A nanobody against an archaeal DUF504 protein

The target is a small archaeal protein containing a DUF504 domain. The binder, a single-domain antibody, sits on a surface built mostly from strands and their connecting loops, with hydrophobic side chains flanked by charged ones. No experimental measurements are used here, so the structures and the effects on binding are all computational predictions.

The target sequence is: MKNNEVEHVKSILKTDRTIDEIIKQIKWDPRLDERNFTVVYVDAMSPKGESEIRVSAIDKCSFKFMYVGDLMIPCRLVKEIKFKGKTVFRRKVS

The starting nanobody is: EVQLVESGGGLVQAGGSLRLFCAASGFTVSDYYMAWLRQAPGKRREWVALIMTDGDTDYADSVKDRFTISRDNAKNTVSLQMNSLKPEDTAIYFCARIQGYRISLWGQGTQVTVSS

Co-folded model of the target and the binder:
């Protein structure tokens, strides 16, 4: 059941796009509910070296930055996007 | 003492222009990312424009092509040129300094009111 839902989301997401375009799709696409998505990003201040935020907490997103309250998190720091805790996008390692 | 002071706000008719100024003291503006944010009554504060140390910029979609952030290193100021103003641009505008991807210093703000 979870795998079917996750695969459905993966089939909808256009993951060949930039991070800001993927996040914008999650916010505007009526087939997707932004409340069910999170973004994991590199965060040197975190004990685990990363932090996780809900897509619904992102106020605005540009090509370069995610704007979350007083934070401006570089899009290049994004490692993965999760749907209900399961990875649906992962940044490729070169 | 480290501070930011905004000026240039006022009342303007829709379609008009204003230029906001942000004077910095106690630090050099070109060493930091600098930004303008705004807050309309009853709304959360939003990012408007960003200027990076290399001079590159980033803008909110709602102001792109109408607003221009710039920096004058000789005067140690940041400015925001606002053209084609709309009533929805009405807000208190704040200048901010960024360190470590977070705002580290705020100005007191300057009121911009755009009448229809």

Residues are numbered sequentially along each chain, without an antibody numbering scheme. The site includes the target's F65, Y67, L71, M72, I73 and P74 on strands, and S62, K64, G69 and D70 in loops. At the outset the binder's CDR2 lies against the stretch from S62 to Y67, while CDR3 runs alongside D70 to P74, making backbone hydrogen bonds. Framework W47 rests on the target's Y67, D70 and M72. Every swap is in the binder, and each mutant is built from and compared with the working design, the best one so far.

In the L50→M mutant, predicted binding is weaker than in the starting design. This CDR2 leucine packs against the target's F65 and M72, and methionine touches the same residues. The contacts alone don't explain the loss, though a longer, more flexible chain may fit this spot less comfortably.

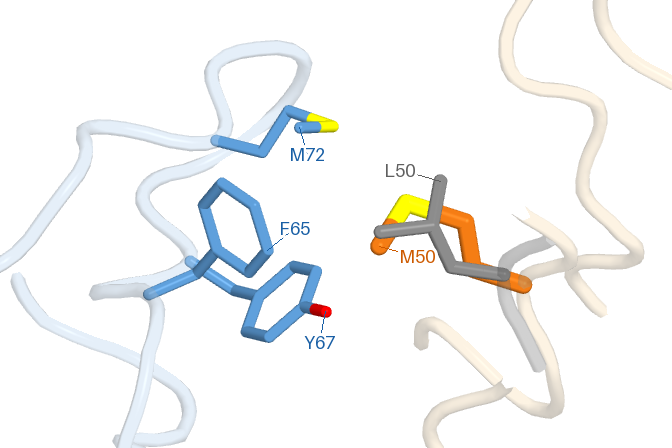
L50→M beside the target's F65, Y67 and M72, with the old side chain in gray, the new one in orange and target residues in blue. Each close-up shows one of several predicted models, with close polar atoms joined by dashes; some don't hold up in repeat predictions, and the text doesn't count them.

Introducing M52→D impairs predicted binding. The CDR2 methionine lies on the target's F65, whereas aspartate finds no steady partner, and the salt bridge from the binder's D56 to the target's K64 also disappears. A short, charged side chain is probably a poor way to cover an aromatic ring.

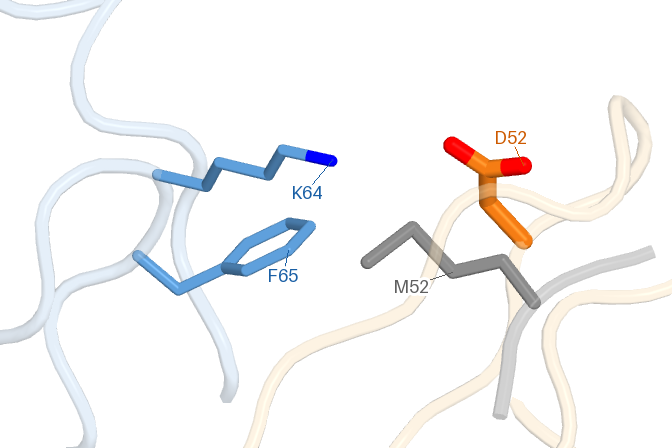
M52→D with the target's K64 and F65.

According to the prediction, Y101→M makes the binder better at holding the target. The CDR3 tyrosine packs on the target's P74 and forms a backbone hydrogen bond with M72. Methionine keeps both and also reaches the target's I73, suggesting that a flexible hydrophobic chain follows this surface better than a rigid ring. M101 joins the working design.

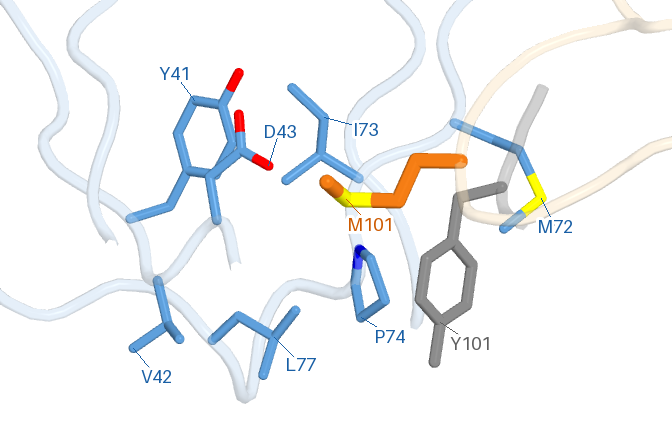
Y101→M with the target's Y41, I73, P74 and neighboring residues.

The calculations indicate that T53→I together with M101→F disfavors complex formation. Position 53 in CDR2 has no steady target contact with either side chain. F101 retains the backbone bond to the target's M72 and the packing on P74, but trades I73 for L77. That fits the idea that a ring is less suitable here, although the effects of the two swaps can't be separated.

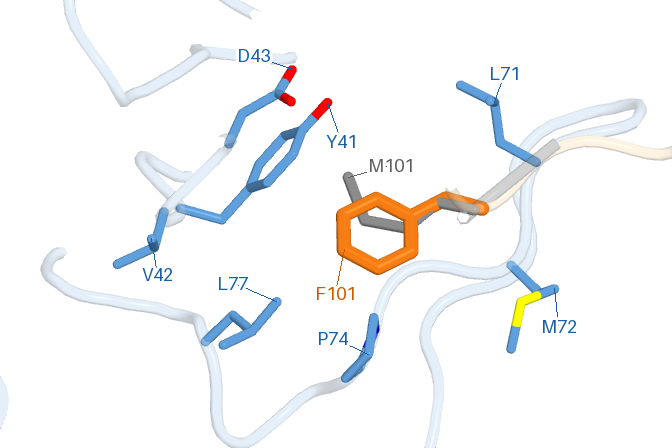
M101→F with the target's M72, P74, L77 and neighboring residues.

With Y33→S, modelled binding is about as strong as in the working design. The CDR1 tyrosine rests on the target's M72, and serine gives up that contact at little apparent cost. Perhaps the other binder residues around M72 cover it well enough. With no gain to carry forward, Y33 stays.

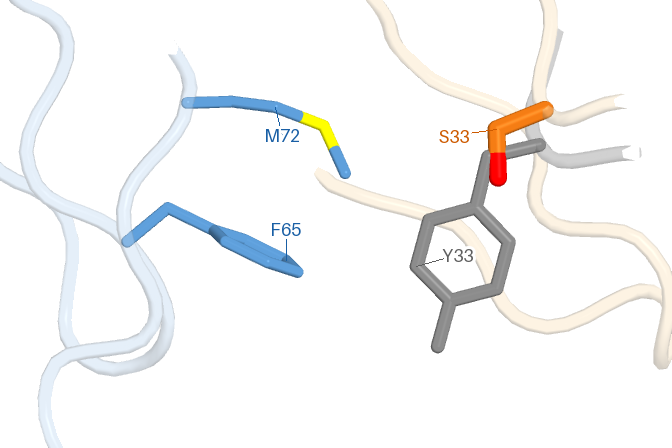
Y33→S with the target's F65 and M72.

The swap M101→R severely impairs predicted binding. The mutant can't be placed on the target with confidence, so there are no new contacts to interpret. Methionine lies against the target's nonpolar I73 and P74, and putting a positive charge there is a plausible source of the trouble.

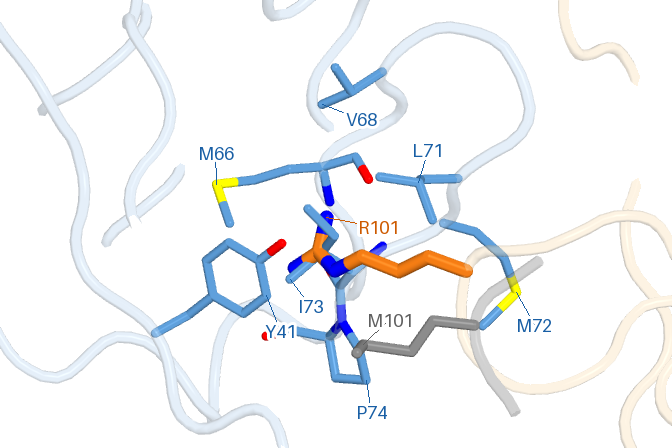
M101→R overlaid on the working design's pose, with the target's M72, I73, P74 and neighboring residues.

The pair G100→A and I103→M, both in CDR3, is predicted to make the binder worse at holding the target. G100 only grazes the target's M72, and alanine makes no steady contact. M103 keeps the backbone hydrogen bond to the target's D70 but loses isoleucine's packing against it. Meanwhile the binder's R102 settles onto D70 and M101 comes away from the target's I73. The loop seems to shift, and either swap could be responsible.

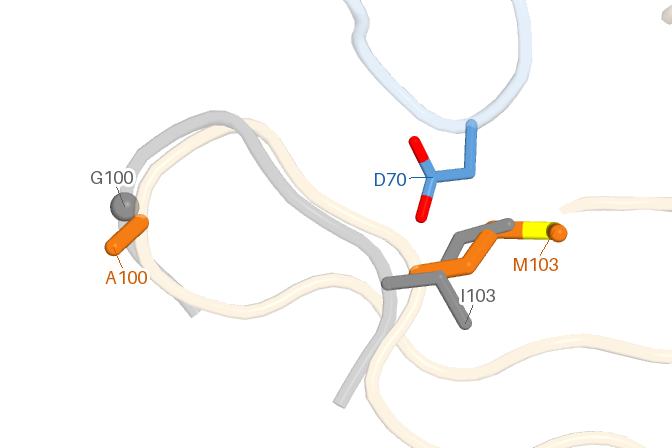
G100→A and I103→M with the target's D70.

Combining Y33→L with I103→T strongly disfavors complex formation in the calculations. No reliable arrangement of the complex emerges. In the working design, Y33 touches the target's M72, while I103 packs on D70 and bonds to its backbone. Since serine is tolerated at 33, the polar threonine is a tempting suspect, but leucine could cause problems of its own and neither swap is tested alone.

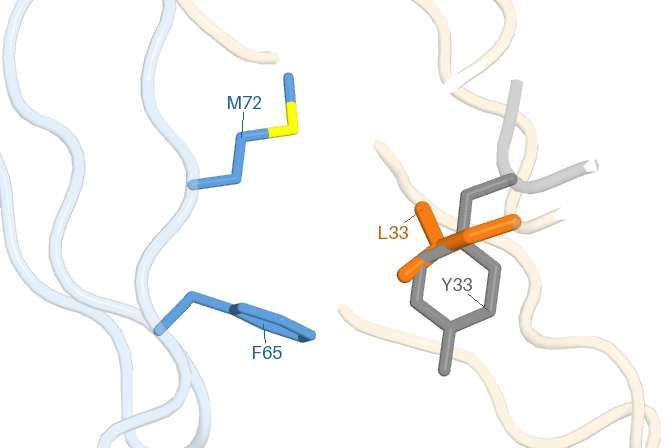
Y33→L with the target's F65 and M72.

In the mutant carrying T57→Y and I98→V, predicted binding is stronger than in the working design. Position 57 in CDR2 bonds to the target's K64 through its backbone, which tyrosine does just as threonine did. In CDR3, valine still packs on the target's M72 despite being a carbon smaller. The visible gain is elsewhere, as the binder's R102 now packs on the target's D70, but that also happens in the less favorable G100→A, I103→M mutant. The contacts leave the improvement unexplained, and both swaps are carried forward with shared credit.

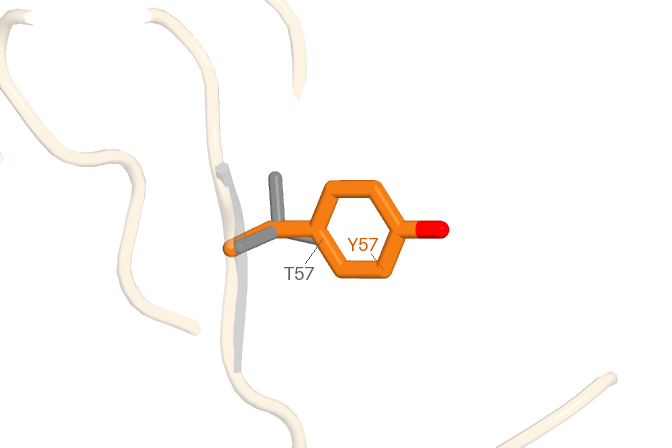
T57→Y, with no target residue close enough to be drawn.

Introducing D58→S weakens predicted binding. This CDR2 aspartate hydrogen-bonds to the target's S62 and Y67 and packs on F65. Serine keeps S62 and F65 but loses Y67, and the binder's R102 stops packing on the target's D70 and L71. The carboxylate can apparently bridge hydroxyl groups that the shorter serine cannot span.

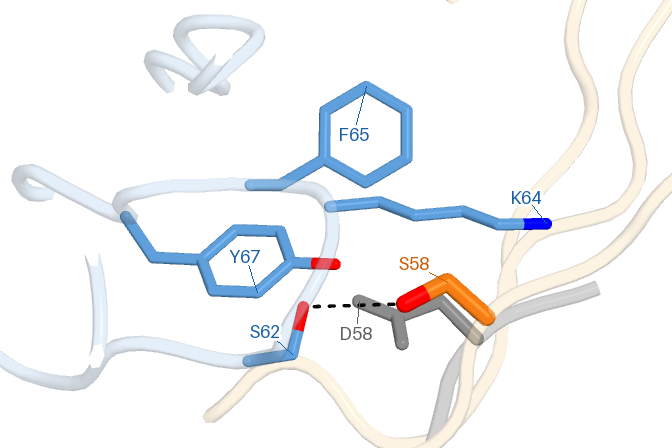
D58→S with the target's S62, K64, F65 and Y67.

By the prediction, L50→V leaves the binder better able to hold the target. Valine keeps the contact with the target's M72 and packs on Y67 in place of F65, which is now met by the binder's Y33. Taken with the methionine result, this suggests that a compact side chain at 50 lets the surrounding hydrophobic groups fit together better. V50 enters the working design.

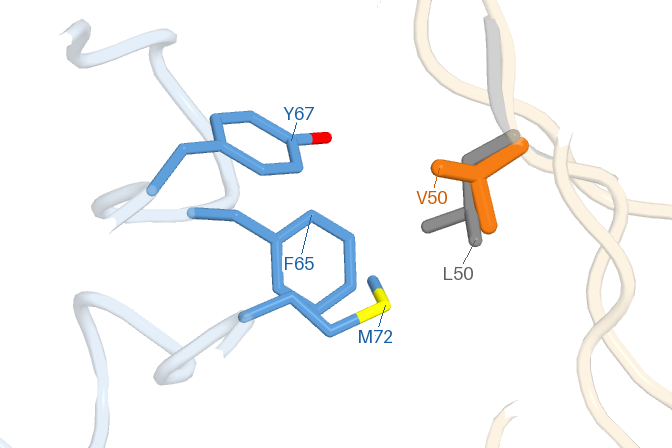
L50→V with the target's F65, Y67 and M72.

The calculations find I103→V roughly neutral toward complex formation. Valine preserves both the backbone hydrogen bond to the target's D70 and the packing against it. Isoleucine's extra carbon therefore seems to matter little, provided the side chain remains branched and hydrophobic. The working design keeps I103.

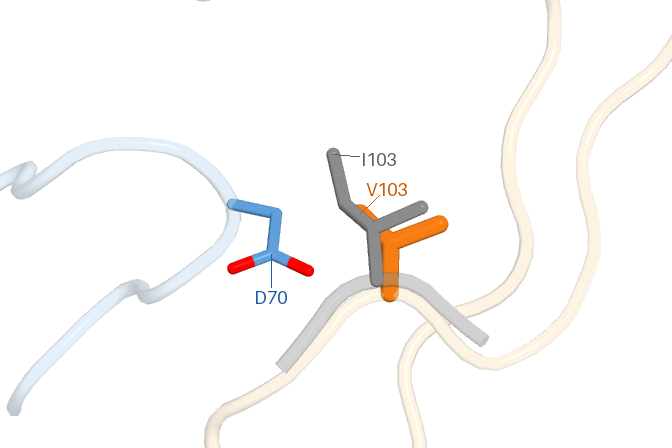
I103→V with the target's D70.

For D58→F, the modelled association is weaker than in the working design. The ring packs against the target's K60, S62 and Y67, and the binder's A60 gains a contact with K60. However, aspartate's hydrogen bonds are gone, as is the backbone bond from the binder's Y57 to the target's K64. The binder's M101 also loses a contact it has by now made with the target's Y41. New packing apparently doesn't make up for the lost polar interactions.

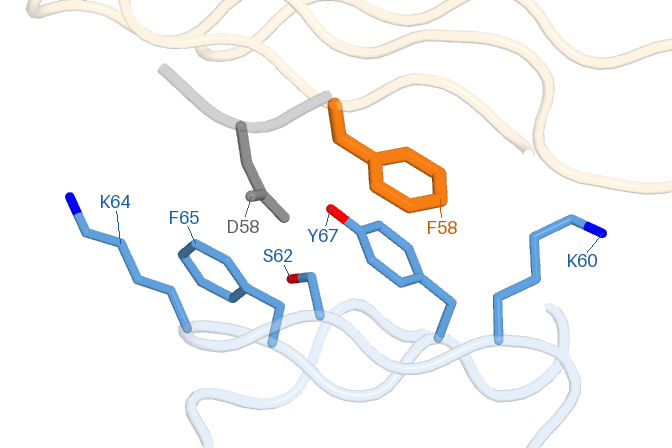
D58→F with the target's K60, S62, K64, F65 and Y67.

The swap V98→A greatly impairs predicted binding. Valine packs on the target's M72, while alanine hardly reaches it. Isoleucine and valine both maintain this contact, so trimming to a lone methyl group probably leaves a gap in the middle of the interface.

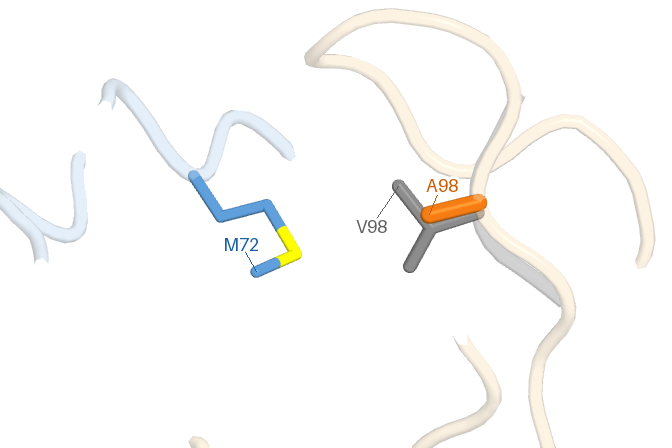
V98→A with the target's M72.

According to the prediction, R102→G loosens the binder's hold on the target. The CDR3 arginine packs along the target's D70 and L71, which glycine only brushes. The neighboring I103 loses its backbone bond to D70, and a new salt bridge from the binder's framework R45 to D70 doesn't compensate. Arginine's long side chain may both supply packing and steady a loop that glycine leaves too flexible.

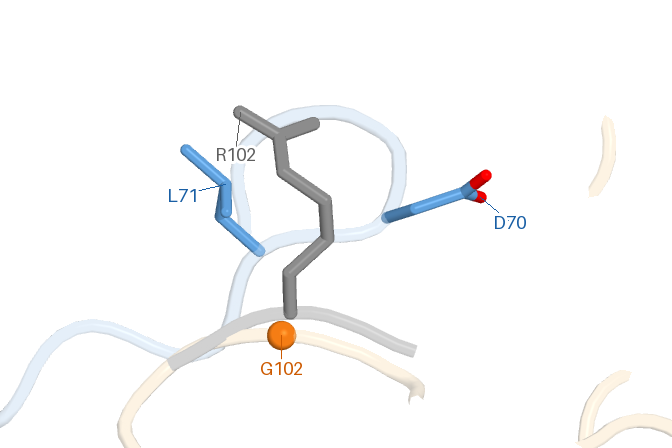
R102→G with the target's D70 and L71.

The calculations indicate that D58→P strongly disfavors complex formation. Proline still touches the target's F65 but makes no hydrogen bond to S62 or Y67. The binder's Y57 loses its backbone bond to the target's K64, and I103 loses both its bond and its packing with D70, although the binder's R45 forms a salt bridge there. Beyond removing the carboxylate, proline's constrained backbone may distort CDR2 enough to shift the whole binder.

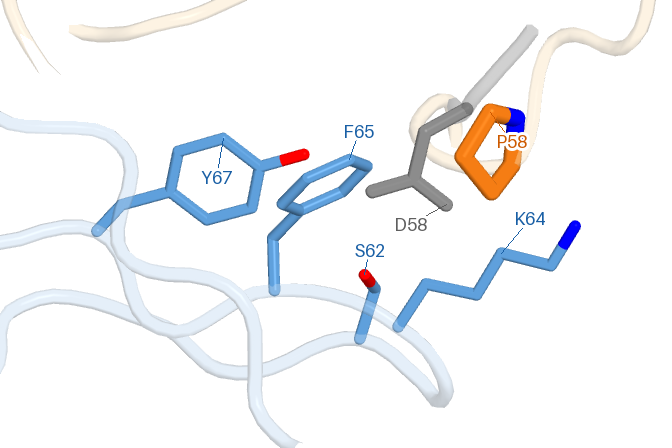
D58→P with the target's S62, K64, F65 and Y67.

The best design overall carries L50→V, T57→Y, I98→V and Y101→M. It is predicted to bind far better than the starting nanobody, with moderate confidence in the modelled interface.

Its sequence is: EVQLVESGGGLVQAGGSLRLFCAASGFTVSDYYMAWLRQAPGKRREWVAVIMTDGDYDYADSVKDRFTISRDNAKNTVSLQMNSLKPEDTAIYFCARVQGMRISLWGQGTQVTVSS

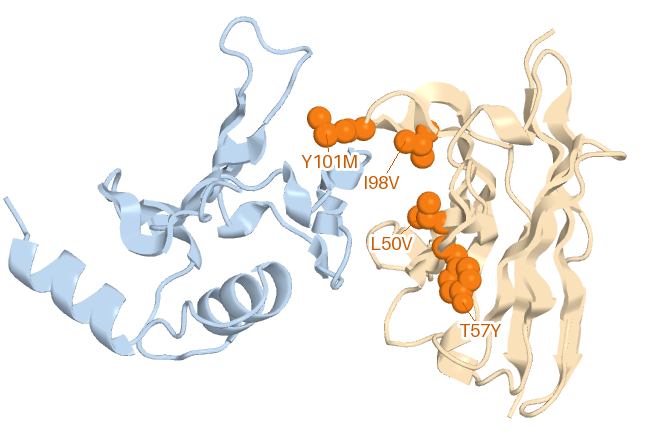
The final complex, with the target in pale blue, the binder in pale orange and the side chains that differ from the start as orange spheres.

The predictions favor a closely fitted hydrophobic cover over the target's F65, Y67 and M72. In the binder, that means a compact valine at 50, methionine rather than aspartate at 52, and enough bulk at 98 to reach M72, where valine serves and alanine falls short. The binder's W47 also lies on this patch but is never varied, while Y33 can give way to serine with little predicted effect. Against the target's I73 and P74, position 101 does best with flexible, nonpolar methionine.

Around that patch, the predictions favor keeping the polar contacts intact. The binder's D58, bonded to the target's S62 and Y67, outperforms every replacement tried, and D56 and the backbone of 57 engage the target's K64. CDR3 should keep its backbone bonds to the target's D70 and M72, with arginine at 102 and isoleucine or valine at 103. The swaps to avoid are those that put charge on the hydrophobic surfaces at 52 or 101, lengthen 50, cut away the side chain at 98 or 102, or remove the carboxylate at 58, above all in exchange for proline.